# Mutating a minibinder against a DUF465 domain-containing protein

The target is a DUF465 domain-containing protein from Desulfomicrobiaceae.

Target sequence: MSTPNANASASNPDTTIVHLEREIAAFEHEQAQLLSRIRELRDAEAADSTLSHAAEIFALQQEKLRLDTEILFRRNKIRLLQSQWA

Starting binder: EEEEVEEDIEIILRRLRARARRLARLIRRPRREVRRGGHHDDEGEEEVIRLIKGFFRLMDYILRIFRKYDGPDEAEDIIRRIRREILDAVR

Predicted starting complex, target first:
Amino acid sequence: MSTPNANASASNPDTTIVHLEREIAAFEHEQAQLLSRIRELRDAEAADSTLSHAAEIFALQQEKLRLDTEILFRRNKIRLLQSQWA
Amino acid sequence: EEEEVEEDIEIILRRLRARARRLARLIRRPRREVRRGGHHDDEGEEEVIRLIKGFFRLMDYILRIFRKYDGPDEAEDIIRRIRREILDAVR
């Protein structure tokens, strides 16, 4: 039921889905960088008890949650597009 | 698919609540523990205020998206409770 070739006689949603998948991959890459940065900050705090990175870690965790939401709803858009064109 | 969307919504809200509890802990800490350097330092206070404003914007963003995707009234109630928890921490 998800065969975009059956409806390829006009513009179709496949380029939109590819665009969404690329955005998801980019967001996932950003999340990996955020997690790595959080780990670096926590390691620095563990090594030096006079340092506190709590505010920066919190801001990074907020950005991660924003990225979680962006990924979630793009996945839902892809599912909707695939269902519409089946 | 509705079950997957409801599951995703619950995960996001649970994570949002966890972030709010951590923010409330940061707000309740004495100013000296948040600041390094020893002197009165309005920069630490401004940083926490920026975090609060950013967190409220994140909650508004998430709520708007949930409303667009047939979001449930529970999400609004949960976000209202989270907002109150953060405001109580400011007192």

Nothing here is measured in a lab: every structure and every effect on binding is a computed prediction.

## E1->M, L16->Y and L23->A

The starting binder is the first reference, the best design so far. Its loop residue E1 has no steady contact, while L16 and L23 in helix 1 rest on target L65 and F58. Against the reference, these mutations are predicted to leave a poorer binder. No reliable pose emerges; crowding by tyrosine or a gap left by alanine could be responsible.

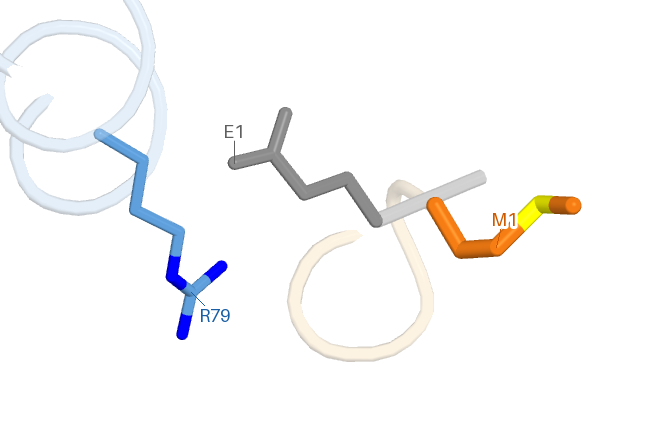
E1->M overlaid on the earlier pose near target R79, with the old side chain gray, the new one orange and target residues blue. Here and below, any dashes link polar atoms that lie close in one sampled model; the discussion ignores those that don't recur across predictions.

## Y69->F

Binder Y69, in helix 2, lies against target F73. Bottom line on removing its hydroxyl: predicted binding is essentially unaffected. Phenylalanine keeps F73 and adds target K77, suggesting that the hydroxyl is dispensable. The reference stays.

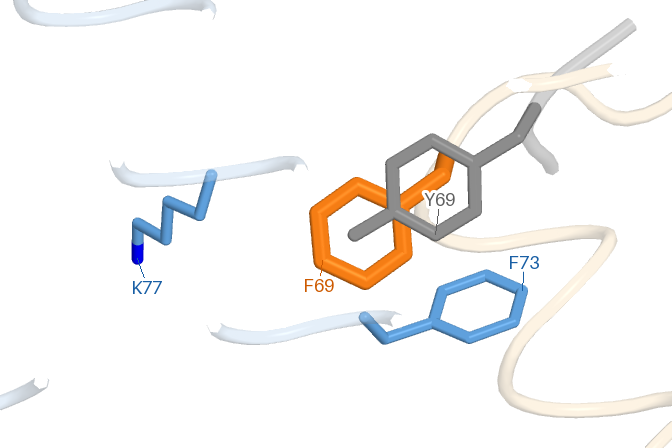
Y69->F with target F73 and K77.

## L26->N and R36->A

Binder L26 in helix 1 touches target F58; R36, in a loop, has no lasting contact. Bearing both mutations, the binder is expected to bind less strongly. Its placement becomes uncertain. Polar asparagine may suit the aromatic ring poorly, though R36->A could also contribute.

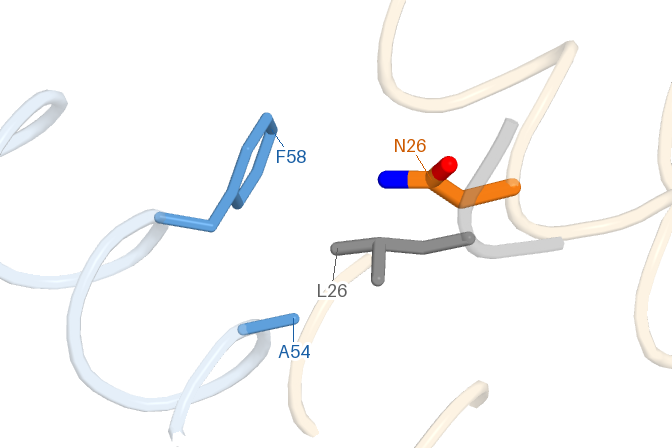
L26->N with target A54 and F58.

## I12->Y, R15->P and L23->Y

Along binder helix 1, I12 meets target L72, R15 lies on target L65 and forms a salt bridge with D68, and L23 meets target F58. This variant is predicted to be a poorer binder than the reference. It has no dependable pose. Proline removes a charge and tends to break helices, but either bulky tyrosine might also interfere.

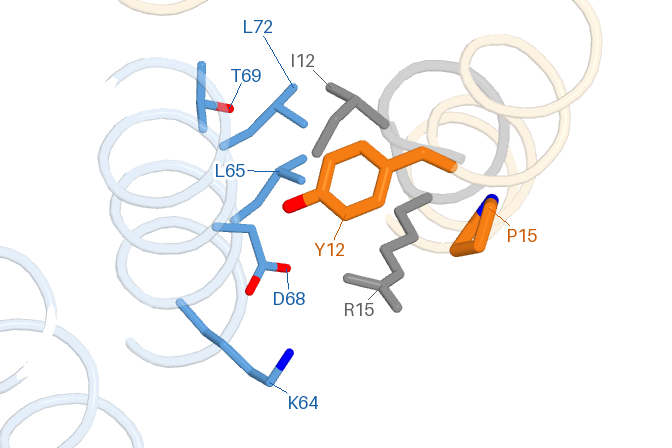
I12->Y and R15->P overlaid on the earlier pose, with target L65, D68 and L72.

## E1->P, L16->I and L51->V

Binder E1 is free of steady contacts, L16 touches target L65, and L51 in helix 2 covers target A55, F58 and A59. The bottom line is little change in predicted binding, so the reference stays. P1 grazes target L80 and I16 only brushes L65. V51 loses A59 but gains a backbone hydrogen bond with target Q62. These modest hydrophobic swaps appear tolerable.

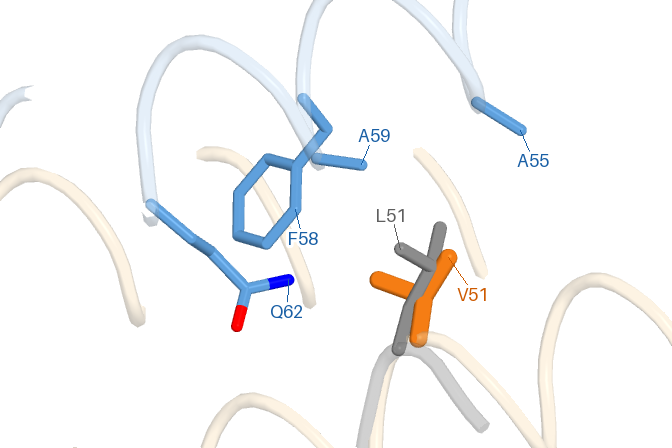
L51->V with target A55, F58, A59 and Q62.

## E47->Q and L51->I

Both positions lie in binder helix 2 and touch target A55, with L51 also reaching F58 and A59. With these mutations, the binder has about the same modelled affinity, and neither is kept. Q47 still meets A55, so the charge seems unnecessary. I51 holds A55 and F58 but, like valine, gives up A59.

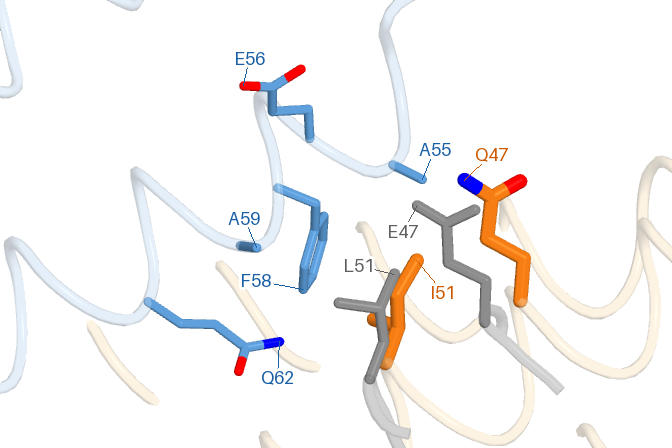
L51->I and E47->Q with target A55, F58 and A59.

## V5->F and G71->A

Binder V5 in helix 1 only skims target N76, and loop residue G71 has no steady contact. Against the reference, the pair is predicted to make a better binder, and this variant becomes the reference. F5 settles against target F73 and N76, while A71 stays off the interface. The larger ring plausibly fills space that valine cannot, although alanine might help by stiffening the loop.

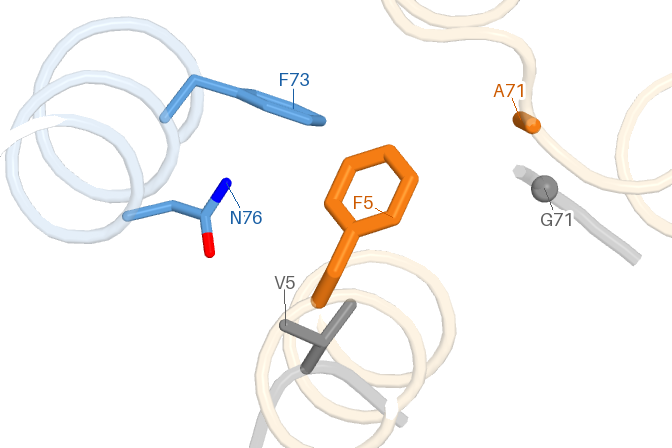
V5->F and G71->A with target F73 and N76.

## L51->Y, F55->M and Y69->K

In the reference's helix 2, L51 contacts target A55 and F58, F55 lies on target Q62 with a backbone hydrogen bond, and Y69 meets target F73. The computed bottom line is much poorer binding. No credible pose remains. Tyrosine may be too large where leucine, valine and isoleucine fit, but two aromatic contacts change at the same time.

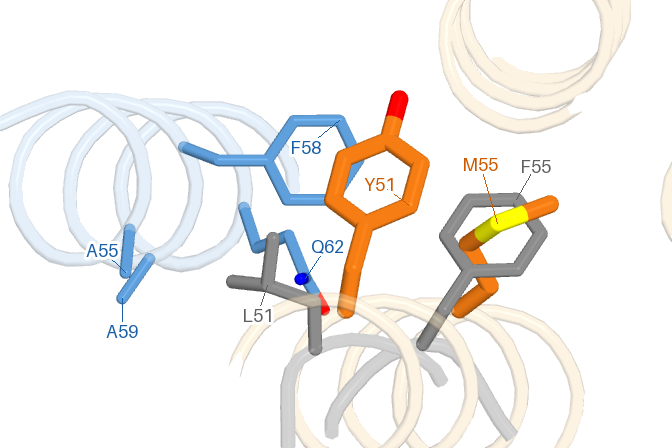
L51->Y and F55->M overlaid on the earlier pose, with target A55, F58 and Q62.

## I12->M, Y61->H and F66->E

Binder I12 sits against target T69 and L72. In helix 2, Y61 rests on target R66 and T69 and hydrogen-bonds to E70, while F66 touches target F73. Carrying these mutations, the binder is predicted to bind less strongly. The pose is unresolved. Burying glutamate against F73 could be costly, as could shortening the reach toward E70.

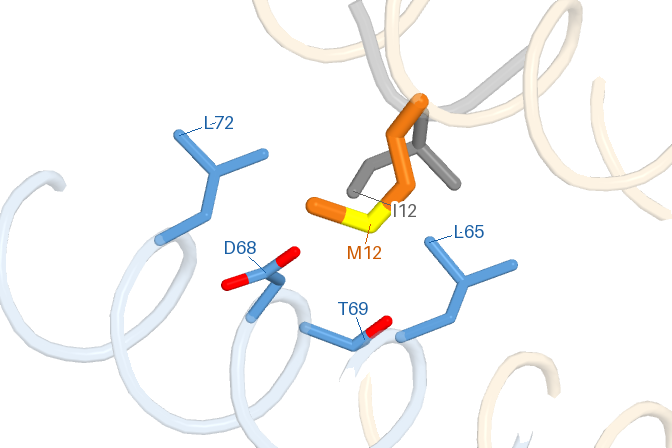
I12->M with target L65, D68, T69 and L72.

## E1->S, E33->K and Y69->G

Binder E1 now grazes target N76 and L80, E33 in helix 1 has no steady partner, and Y69 lies on target F73. The variant is predicted to be about as good a binder as the reference, which stays. S1 brushes target R79, K33 finds no partner, and G69 hardly reaches F73. The ring at binder position 69 thus appears expendable.

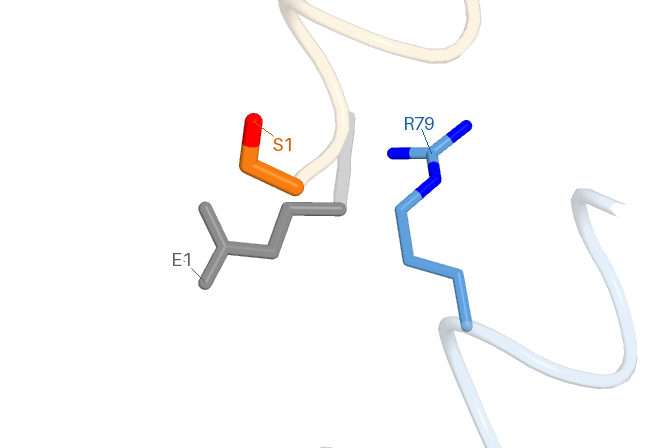
E1->S with target R79.

## Y61->S

Binder Y61 spans target R66 and T69 and hydrogen-bonds to E70. Bottom line on this mutation: far poorer predicted binding. The binder no longer has a well-defined pose, and this time a single mutation is responsible. Serine retains a hydroxyl, but presumably can neither reach E70 nor replace the ring's packing.

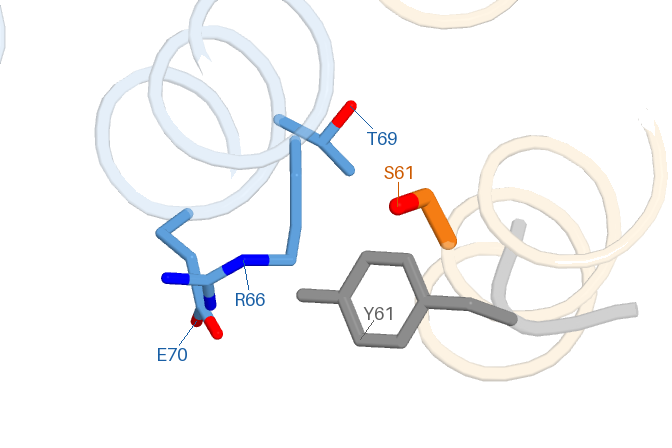
Y61->S overlaid on the earlier pose, with target R66, T69 and E70.

## L58->A and Y69->K

Binder L58, in helix 2, nestles among target Q62, L65 and R66, and Y69 touches target F73. With both mutations, the binder is expected to bind much less strongly. No trustworthy pose results. Alanine probably leaves a central cavity. However, although binder position 69 tolerates glycine, lysine there appears only in much weaker variants and may share the blame.

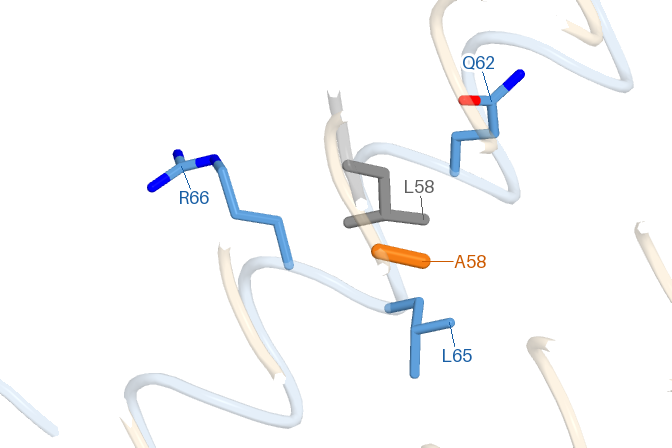
L58->A overlaid on the earlier pose, with target Q62, L65 and R66.

## E1->S, I65->R and Y69->G

Binder E1 skims target N76 and L80, while I65 and Y69 in helix 2 both contact target F73. Against the reference, these mutations are predicted to yield a far better binder, and all three carry forward.

R65 lies along target T69 and F73, despite the like charge of target R74 nearby. S1 makes a backbone hydrogen bond with target R79, and G69 just brushes F73. Binder F5 and I9 gain target L72, while binder E4 and D8 lose their salt bridges to R79.

Because E1->S and Y69->G changed little when combined with E33->K, I65->R is the likeliest driver, perhaps together with them. Arginine's long stem can pack while its charged tip approaches acidic target E70.

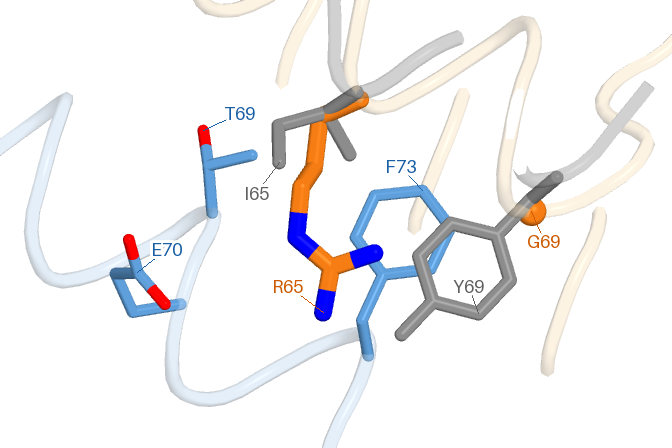
I65->R and Y69->G with target T69, E70 and F73.

## D8->G

Binder D8, in helix 1, presses on target L72. The bottom line is improved predicted binding, making this variant the reference. G8 scarcely touches L72, and binder S1 loses its hydrogen bond to target R79. No added contact explains the gain; removing a carboxylate from beside a leucine may spare the cost of shedding its water.

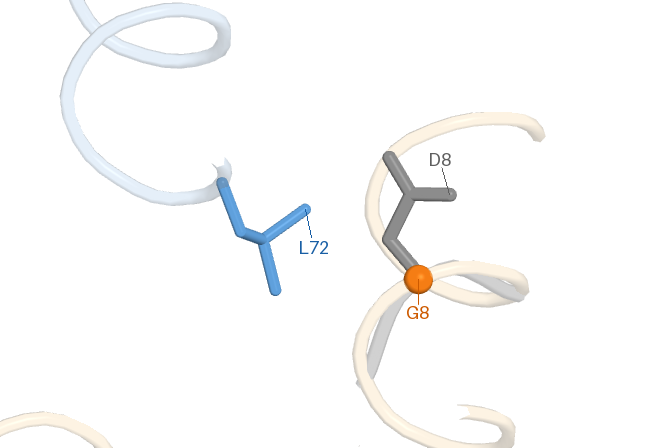
D8->G with target L72.

## F5->M, R19->D and F66->Y

Binder F5 covers target L72, F73 and N76. R19 in helix 1 lies on target F58 and Q61, hydrogen-bonding to the latter, and F66 touches target F73. So mutated, the binder has much weaker modelled affinity. M5 and Y66 keep their predecessors' partners, but D19 retains only F58, and binder I9 loses target L72. Losing Q61 is a plausible cause, though no mutation is isolated.

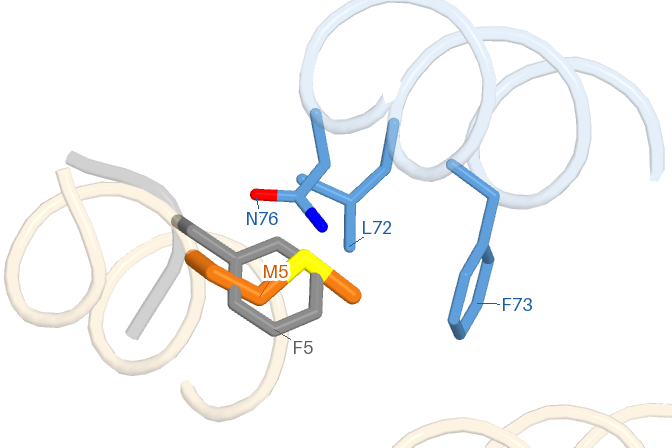
F5->M with target L72, F73 and N76.

## F55->Y

Binder F55 sits against target F58 and Q62. Compared with the reference, this mutation is predicted to leave a poorer binder. Y55 keeps Q62 but loses F58, suggesting that the added hydroxyl shifts the ring away from its aromatic partner.

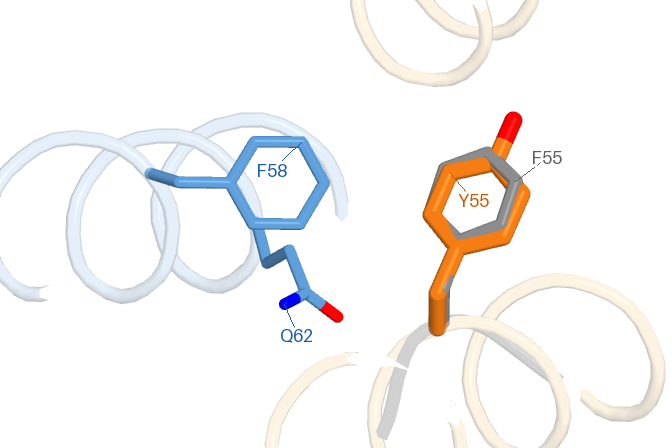
F55->Y with target F58 and Q62.

## I78->V

Binder I78, in helix 3, has no steady target contact. Bottom line: predicted binding is about the same, and the reference stays. V78 is also off the interface. A few contacts lapse elsewhere, including binder L26 with target F58, apparently at little cost.

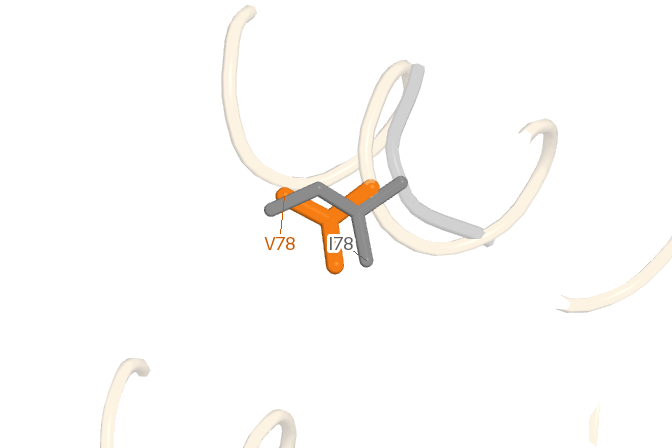
I78->V, with no target residue close enough to draw.

## D60->S and R83->A

Neither binder D60 in helix 2 nor R83 in helix 3 steadily touches the target. Bearing these mutations, the binder is predicted to bind far less strongly. It has no convincing pose. Interface contacts do not explain this; the charges might support the binder's own fold.

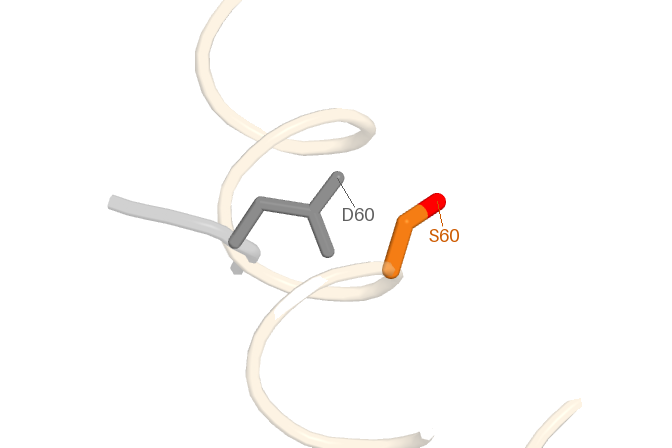
D60->S overlaid on the earlier pose, with no target residue close enough to draw.

## The resulting design

The best design carries E1->S, V5->F, D8->G, I65->R, Y69->G and G71->A. It is predicted to bind far better than the start, with a confidently modelled interface in which binder R65 forms a salt bridge with target E70.

Final binder: SEEEFEEGIEIILRRLRARARRLARLIRRPRREVRRGGHHDDEGEEEVIRLIKGFFRLMDYILRRFRKGDAPDEAEDIIRRIRREILDAVR

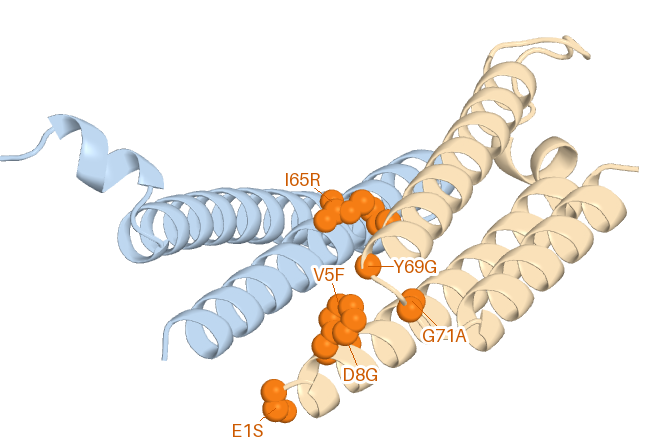
The final complex, with the target pale blue, the binder pale orange and side chains that differ from the start as orange spheres.

## What the target wants

The predictions favor two binder helices covering the target's helical face from A55 to N76. Around target F58 and L65, they favor nonpolar side chains: leucine at binder positions 16, 23, 26 and 58, a medium aliphatic residue at 51, and phenylalanine rather than tyrosine at 55. Around target L72 and F73, the best design uses phenylalanine at 5 and 66, isoleucine at 9, and glycine instead of aspartate at 8.

Long side chains that both pack and make polar bonds complete the interface. Binder Y61, whose importance is directly tested, and R65 engage target E70, while binder R15 and R19 reach target D68 and Q61. Binder position 69 needs no ring, and salt bridges to target R79 appear optional.

The predictions argue against serine at binder position 61 and, less directly, against proline within helix 1, acids beside the target's aromatic rings, lysine at 69 and cutting the central leucines down to alanine. Even charged residues away from the interface warrant care.